Q: The target is a Deinococcus protein annotated as containing a methylated-DNA-[protein]-cysteine S-methyltransferase DNA binding domain, and the binder is an 81-residue minibinder.

Target sequence: MKYTGTSMDEAFKKAVVQVVLGIPYGQTMSYGGVALEAGYPGYARHVGNLLAGLSEDDAFEVPWHRVINRSRGISTYRRGIGDLQRKLLVAEGVTFKGEKIAKEHFLG

Starting design: MAKFNDNMTEEQKQKQLKAINEWIDEQLEEYKDSEPGRQYLSGLRPLLKGMVYGDLSPEEREEAAERYREGKRRLKEEEAQ

The two are predicted to dock like this:
């Protein structure tokens, strides 16, 4: 049995973080959109897992709060930070229709 | 290089800080009987404020990070019980 990290893990992390850092203030992108922009179409779940496991060096410099699910909703309630994410987005001027972020603040 | 606080005006930063402090205060009330929760939040607040303003010294950041890490680890242990 061979256990090795993959070069894909490091390249994937770097690409995803670069995409998320580029999401403008007051705008959001889906996990799938981030994956596509990073060059990894179909990896939405992997993006979610990556952002949930960010190191402290990245978690407090990467605007993960601007990443939402494809239904324009917040997926972080299970991790106890959904209300924080909502508050941060509202503070950026993002409007919600119920639980969904308004389309004008959604890049895809 | 883009960072969380790039291109924010002072007014925008103050709105973010208000949202952070409101959330932290709500969490402190929810976890008022949890010393690990208070430890976690005592580290998390300055880290989140530093994310908005970028004004934490390396020493302040590490002290906050230590409290955040340990409190978070202890809370996960409690939730697994």
């Amino acid at each position: 049995m061979k256990y090795t990290g993959t070069s894909m893990d490091e390249a994937f992390k770097k690409a995803v973080v670069q995409v998320v850092l580029g999401i403008p203030y007051g705008q959001t992108m889906s996990y799938g959109g981030v994956a596509l922009e990073a060059g990894y179409p179909g990896y939405a779940r992997h993006v979610g897992n990556l952002l949930a496991g960010l190191s402290e060096d990245d978690a407090f410099e990467v605007p993960w709060h601007r990443v939402i699910n494809r239904s324009r909703g917040i997926s972080t309630y299970r991790r106890g930070i959904g209300d924080l994410q909502r508050k941060l987005l509202v503070a950026e001027g993002v409007t919600f229709k119920g639980e969904k972020i308004a389309k004008e603040h959604f890049l895809g | 290089m883009a960072k969380f606080n790039d291109n924010m005006t002072e007014e925008q930063k103050q709105k973010q800080l208000k949202a952070i402090n409101e959330w932290i205060d709500e969490q402190l009330e929810e976890y008022k009987d949890s010393e690990p929760g208070r430890q976690y939040l005592s580290g998390l607040r300055p880290l989140l404020k530093g994310m908005v303003y970028g004004d934490l010294s390396p020493e302040e950041r590490e002290e906050a990070a230590e409290r955040y890490r340990e409190g978070k680890r202890r809370l996960k242990e409690e939730e697994a019980q």

How does the design sit?

A: Every structure and outcome here is predicted, not measured. In the binder's opening loop, F4 rests against target P63 and H65, and M8 against target Y25. Helix 1 runs along the target helix bearing L84, K87 and L88. Helix 2 gathers nonpolar side chains around target F60, and helix 3 reaches target E56 and F60. This design is the current lead, and all changes are to the binder.

Q: Does Q16K+L44Y+L48Y undermine what the current lead already does well?

A: Yes, it is predicted to undermine it badly. Binder Q16 hydrogen-bonds to target E92 and the L88 backbone, while both leucines touch target F60. The variant has no reliable pose. The tyrosines may crowd that patch, but no single change can be blamed.

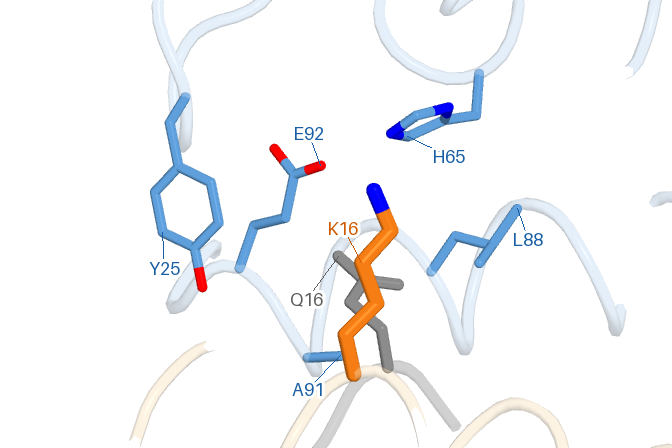
Q16K near target L88, A91 and E92, with the old side chain gray, the new one orange and target residues blue. The close-ups each come from a single predicted structure, whose polar contacts are dashed; some don't hold up in repeat predictions, and the text doesn't count them.

Q: Does A19E weaken the interaction with the target?

A: Yes, the predicted interaction is far weaker. Either side chain touches target K87, but binder E26 loses its salt bridge to that lysine, and binder R69 its bridge to target E56. A larger, charged residue may unsettle the fit here, even beside an opposite charge.

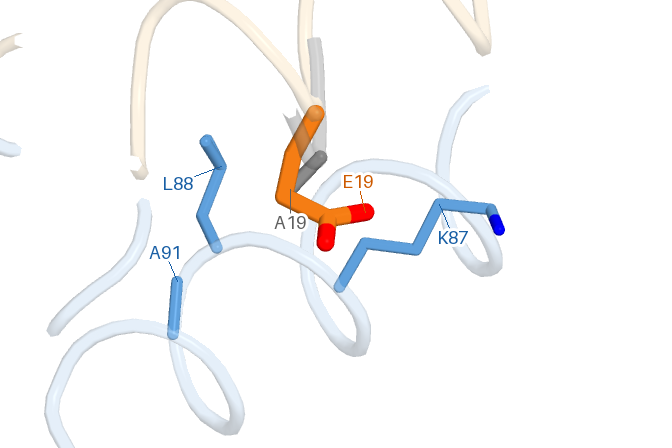
A19E beside target K87, L88 and A91.

Q: Could E26S give the binder a tighter hold?

A: No, the modelled hold stays similar. Serine gives up the salt bridge to target K87 and makes no lasting contact of its own, which suggests that the bridge contributes little.

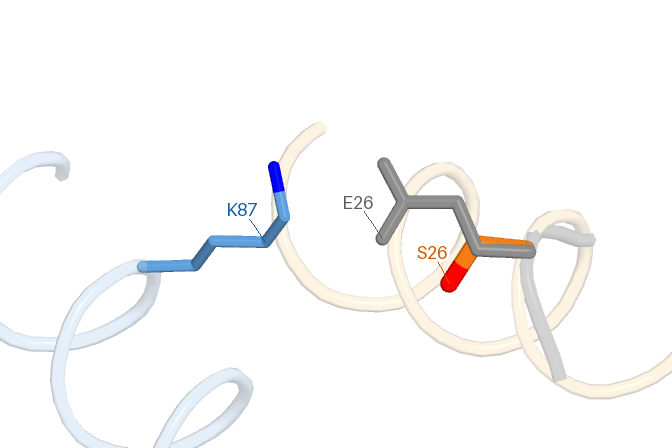
E26S beside target K87.

Q: If we make Q12L, do we lose affinity?

A: Yes, predicted affinity falls. Both side chains lie against target Y25 from helix 1, so the local contact does not explain it. Farther off, binder R61 loses its hydrogen bond to the target E56 backbone, and binder E62 nears target D57, where like charges may repel.

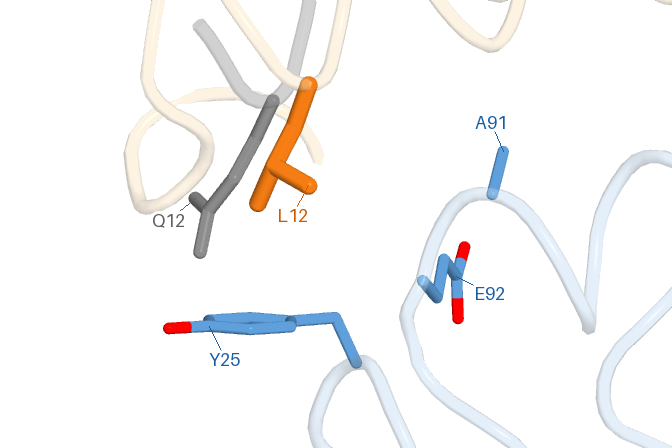
Q12L with target Y25, A91 and E92.

Q: Does A65K undermine the current lead?

A: No, it is predicted to keep pace, so the lead stands. In helix 3, alanine only grazes target E56, whereas lysine lies against it and forms a salt bridge with target D57. Other contacts appear too, but binder R61 loses its hydrogen bond and R69 its packing at target E56, so gains and losses may cancel.

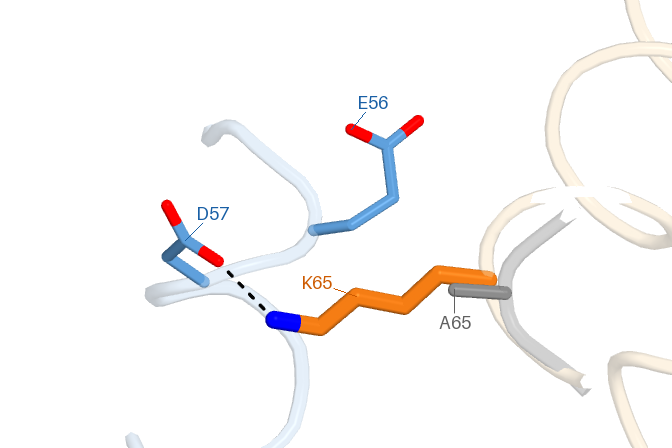
A65K beside target E56 and D57.

Q: Does K3W+W23I+L47M weaken the interaction?

A: Yes, the computed interaction weakens greatly, with no dependable pose. In the lead, binder K3 is peripheral, W23 spans target D83, L84 and K87, and binder L47 meets target F60. Losing the broad tryptophan ring is a plausible cause, though this variant cannot separate the three changes.

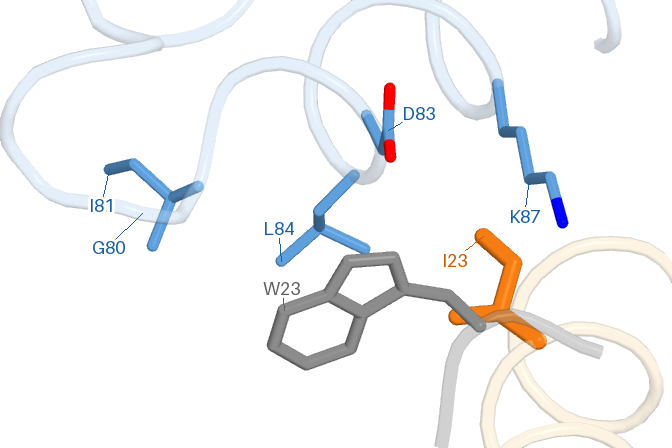
W23I among target G80, I81, D83, L84 and K87.

Q: Could M51I tighten the hold?

A: No, a looser hold is predicted. Isoleucine still meets target F60 from helix 2, while binder R61 loses its hydrogen bond to target E56. Flexible methionine may fit beside the aromatic ring better than a side chain that branches near the backbone.

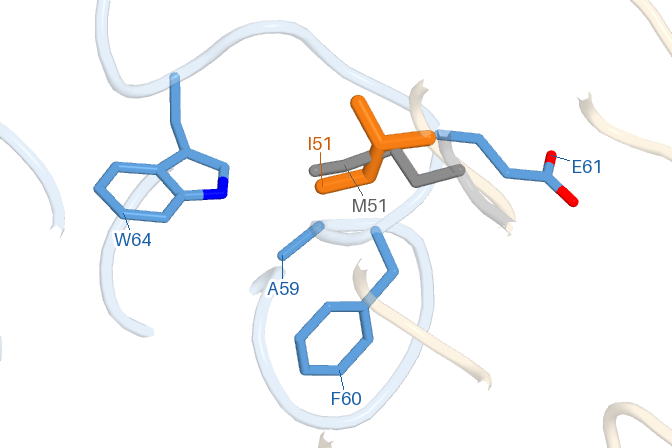
M51I with target A59, F60, E61 and W64.

Q: If we make A2M+K15N+E26D, do we lose affinity?

A: No, predicted affinity is kept, and the lead is unchanged. Binder M2 and N15 settle against target L21 and A91, respectively, which the old residues only brush. The shorter binder D26 loses the salt bridge to target K87. These look like minor trades at the rim.

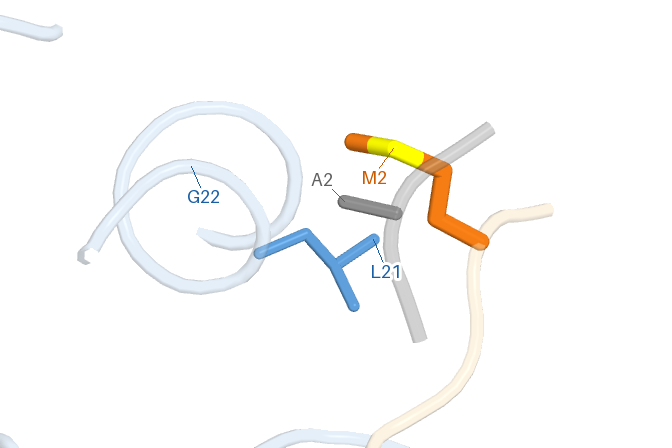
A2M near target L21 and G22.

Q: Does F4I+E22F+L48I undermine what the lead does well?

A: Yes, severely, according to the prediction. In the lead, binder F4 meets target P63 and H65, binder E22 hardly reaches target K87, and binder L48 touches both target F60 and L84. The variant cannot be placed with confidence, so its contacts cannot show which change matters.

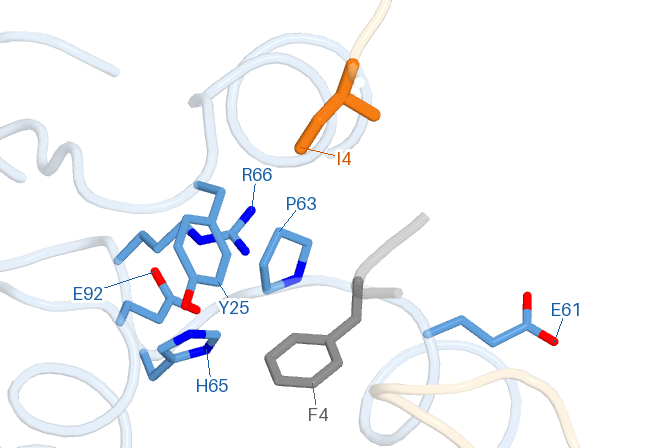
F4I, laid onto the earlier design's pose, near target P63, H65 and R66.

Q: Does W23L alone weaken the interaction?

A: Yes, the modelled interaction is much weaker, and no trustworthy pose remains. Leucine is nonpolar too, but probably cannot cover target D83, L84 and K87 as the flat indole does. This single change marks binder W23 as a likely anchor.

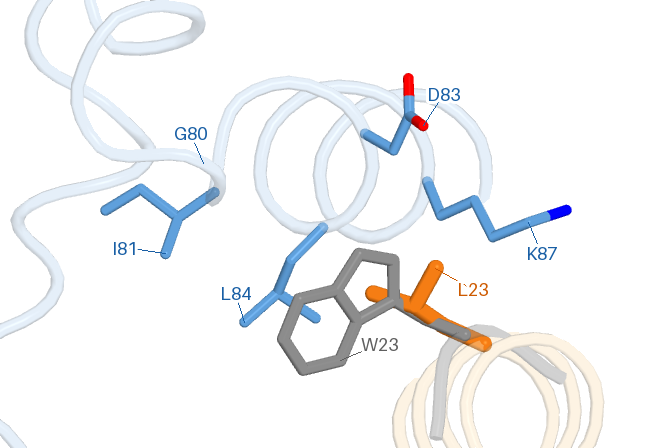
W23L with target D83, L84 and K87.

Q: Could K76E give a tighter hold?

A: Yes, a tighter hold is predicted, and this variant becomes the current lead. The helix 3 lysine has no stable target contact, while glutamate forms a salt bridge with target R79. Binder Y40 also meets that arginine, and binder W23 adds packing and a backbone hydrogen bond at target G80. Reversing the charge may let this edge settle closer.

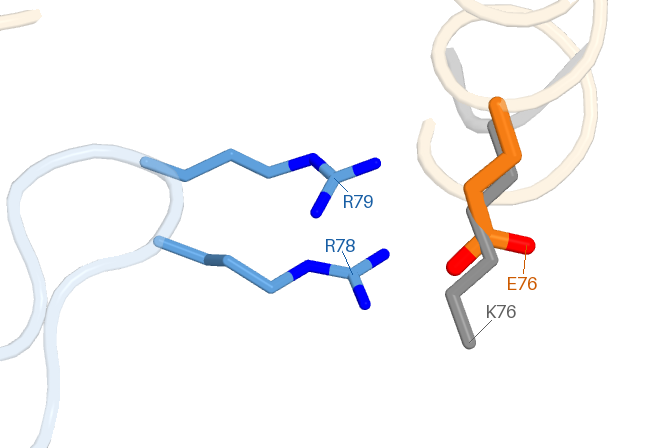
K76E near target R78 and R79.

Q: If we make I20D, do we lose affinity?

A: Yes, predicted affinity falls steeply. Binder I20, in helix 1, lies against target L88, and with aspartate there is no convincing pose. Burying a charge against leucine probably costs its hydration while removing a hydrophobic contact.

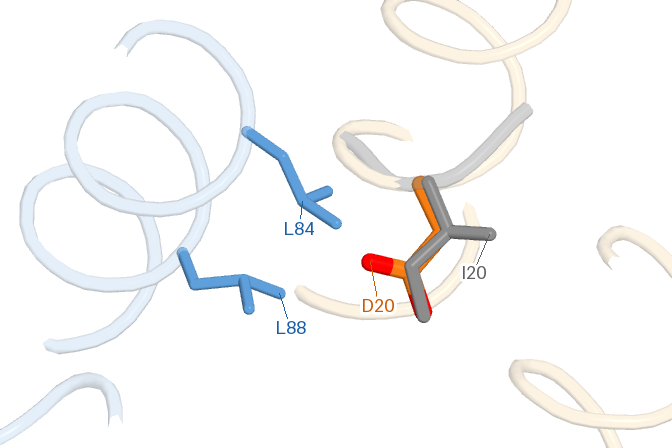
I20D, laid onto the earlier design's pose, beside target L84 and L88.

Q: Does K15M undermine the current lead?

A: No, it keeps pace in the prediction and is not adopted. Both side chains only skim target A91, so their chemistry may matter little. A new salt bridge between binder K3 and target E61 brings no evident benefit.

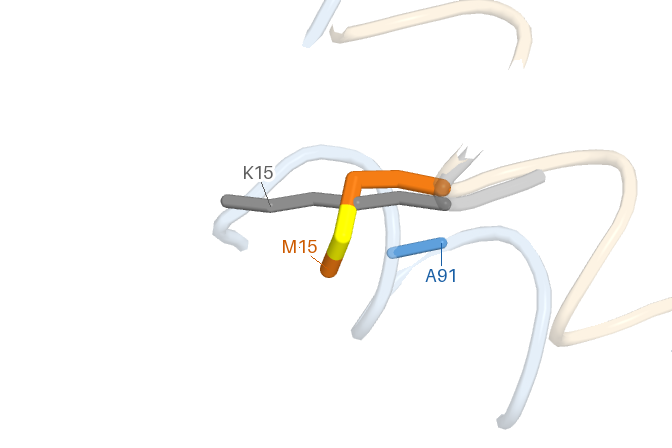
K15M beside target A91.

Q: Does F4I alone weaken the interaction?

A: No, the computed interaction is essentially unaffected, and the lead keeps F4. Isoleucine still touches target P63, but the contact with target H65 and a backbone hydrogen bond to target E61 disappear. At target E56, a salt bridge from binder K72 appears as the hydrogen bond from binder R61 goes, perhaps offsetting the losses.

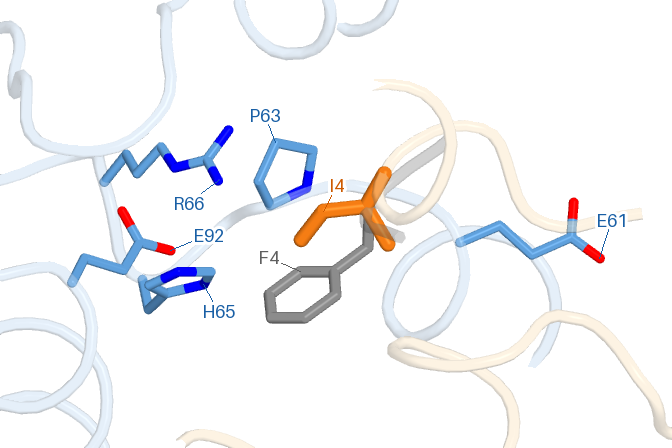
F4I with target E61, P63, H65 and R66.

Q: Could K15A+Q16L+E30I tighten the hold?

A: Yes, the modelled hold is tighter, and all three helix 1 changes enter the current lead. Binder L16 trades glutamine's hydrogen bonds for packing against target L88 and E92. Binder A15 still only grazes target A91, and position 30 makes no consistent contact before or after. Binder R61 switches from target E56 to a salt bridge with target E61. Nonpolar packing at position 16 is a plausible explanation, but that change is not isolated.

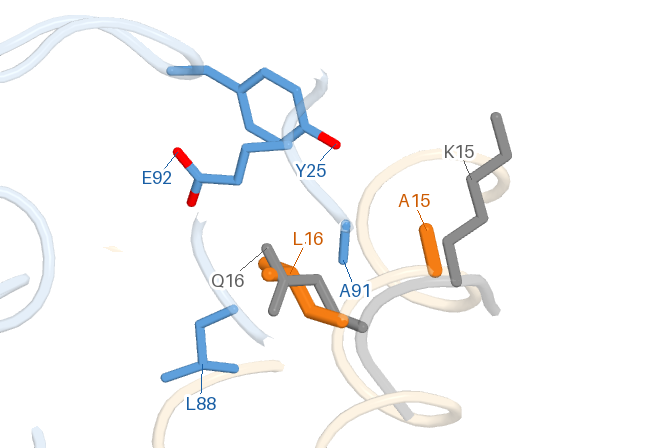
Q16L and K15A near target Y25, L88, A91 and E92.

Q: If we make E26M+R69P+E76Q, do we lose affinity?

A: No, affinity is expected to hold, and the lead stays as it is. Binder M26 lies against target K87 in place of a salt bridge, binder P69 drops a faint contact with target E56, and binder Q76 scarcely reaches target R79. The bridge from binder E76 thus seems dispensable here; perhaps K76E helps partly by removing a positive charge near the arginine.

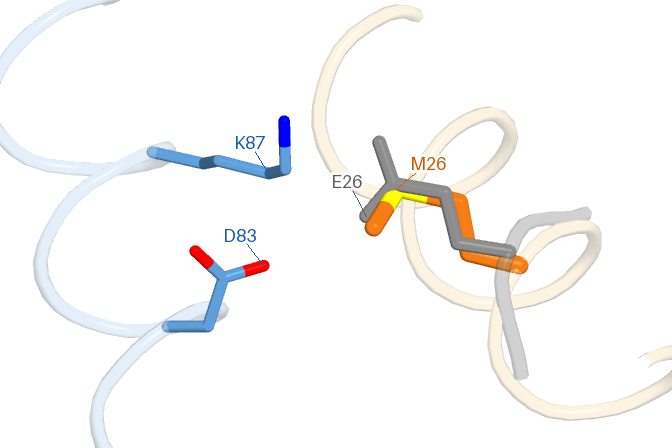
E26M beside target D83 and K87.

Q: Does L48N undermine what the lead does well?

A: Yes, it is predicted to undermine it. Leucine links target F60 and L84 from helix 2, whereas asparagine only brushes the phenylalanine. The salt bridge between binder E76 and target R79 also goes. A polar amide probably suits this oily patch poorly.

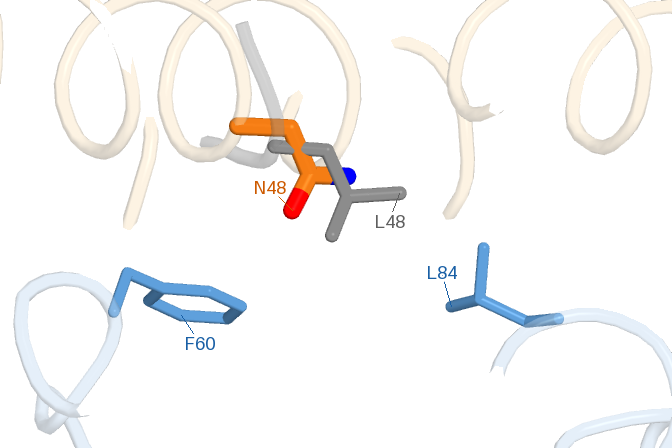
L48N with target F60 and L84.

Q: Does F4I weaken the interaction when made on the current lead?

A: No, the predicted interaction tightens, and the change is carried forward. Isoleucine keeps the contacts with target P63 and R66 and gives up target H65, while binder M51 gains a contact with target V62. The same change is neutral before K15A+Q16L+E30I, so its value appears to depend on context, in a way the contacts do not fully explain.

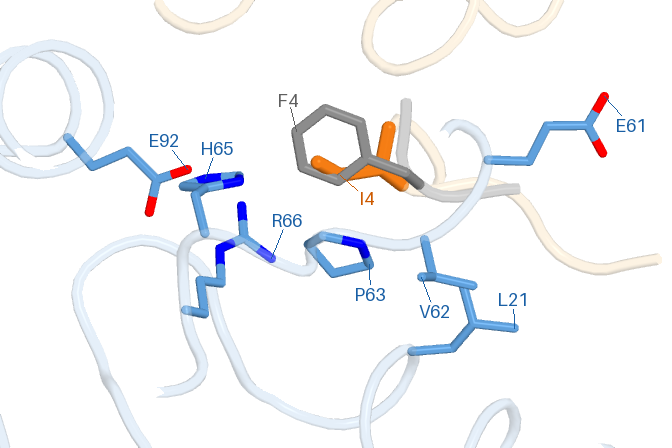
F4I among target V62, P63, H65 and R66.

Q: Which design is best overall?

A: The one carrying F4I+K15A+Q16L+E30I+K76E, which is predicted to bind far better than the start and has a confidently modelled interface. In that model, target R79 touches binder Y40 and L75 and forms its salt bridge with binder E79 rather than E76, so the pairing there seems variable.

Final design: MAKINDNMTEEQKQALLKAINEWIDEQLEIYKDSEPGRQYLSGLRPLLKGMVYGDLSPEEREEAAERYREGKRRLEEEEAQ

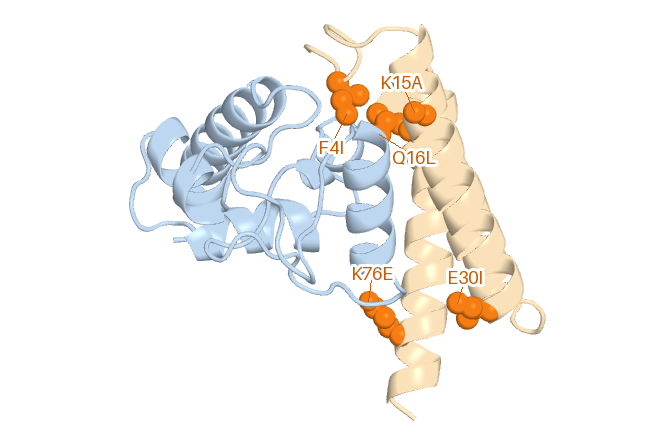
The whole final complex, with the target pale blue, the binder pale orange and the side chains that differ from the start as orange spheres.

Q: What does this target want from a binder?

A: The predictions favor a nonpolar core over target F60, L84 and L88. On the binder, that means a broad tryptophan at 23, isoleucine at 20, leucine at 48 and flexible methionine at 51, with L44, L47 and Y68 also surrounding the target's phenylalanine. Around that core, they favor glutamate over lysine at binder position 76, near target R79. They also favor leucine at binder position 16, in company with A15 and I30, and on that background isoleucine at 4, against target P63. Binder positions 15 and 26 accept varied side chains.

They disfavor shrinking binder W23, adding an acid at 19 or 20, putting a polar residue at 48, or using isoleucine at 51 or leucine at 12. An extra salt bridge at the rim does not reliably improve predicted binding, so the fit of the core comes first.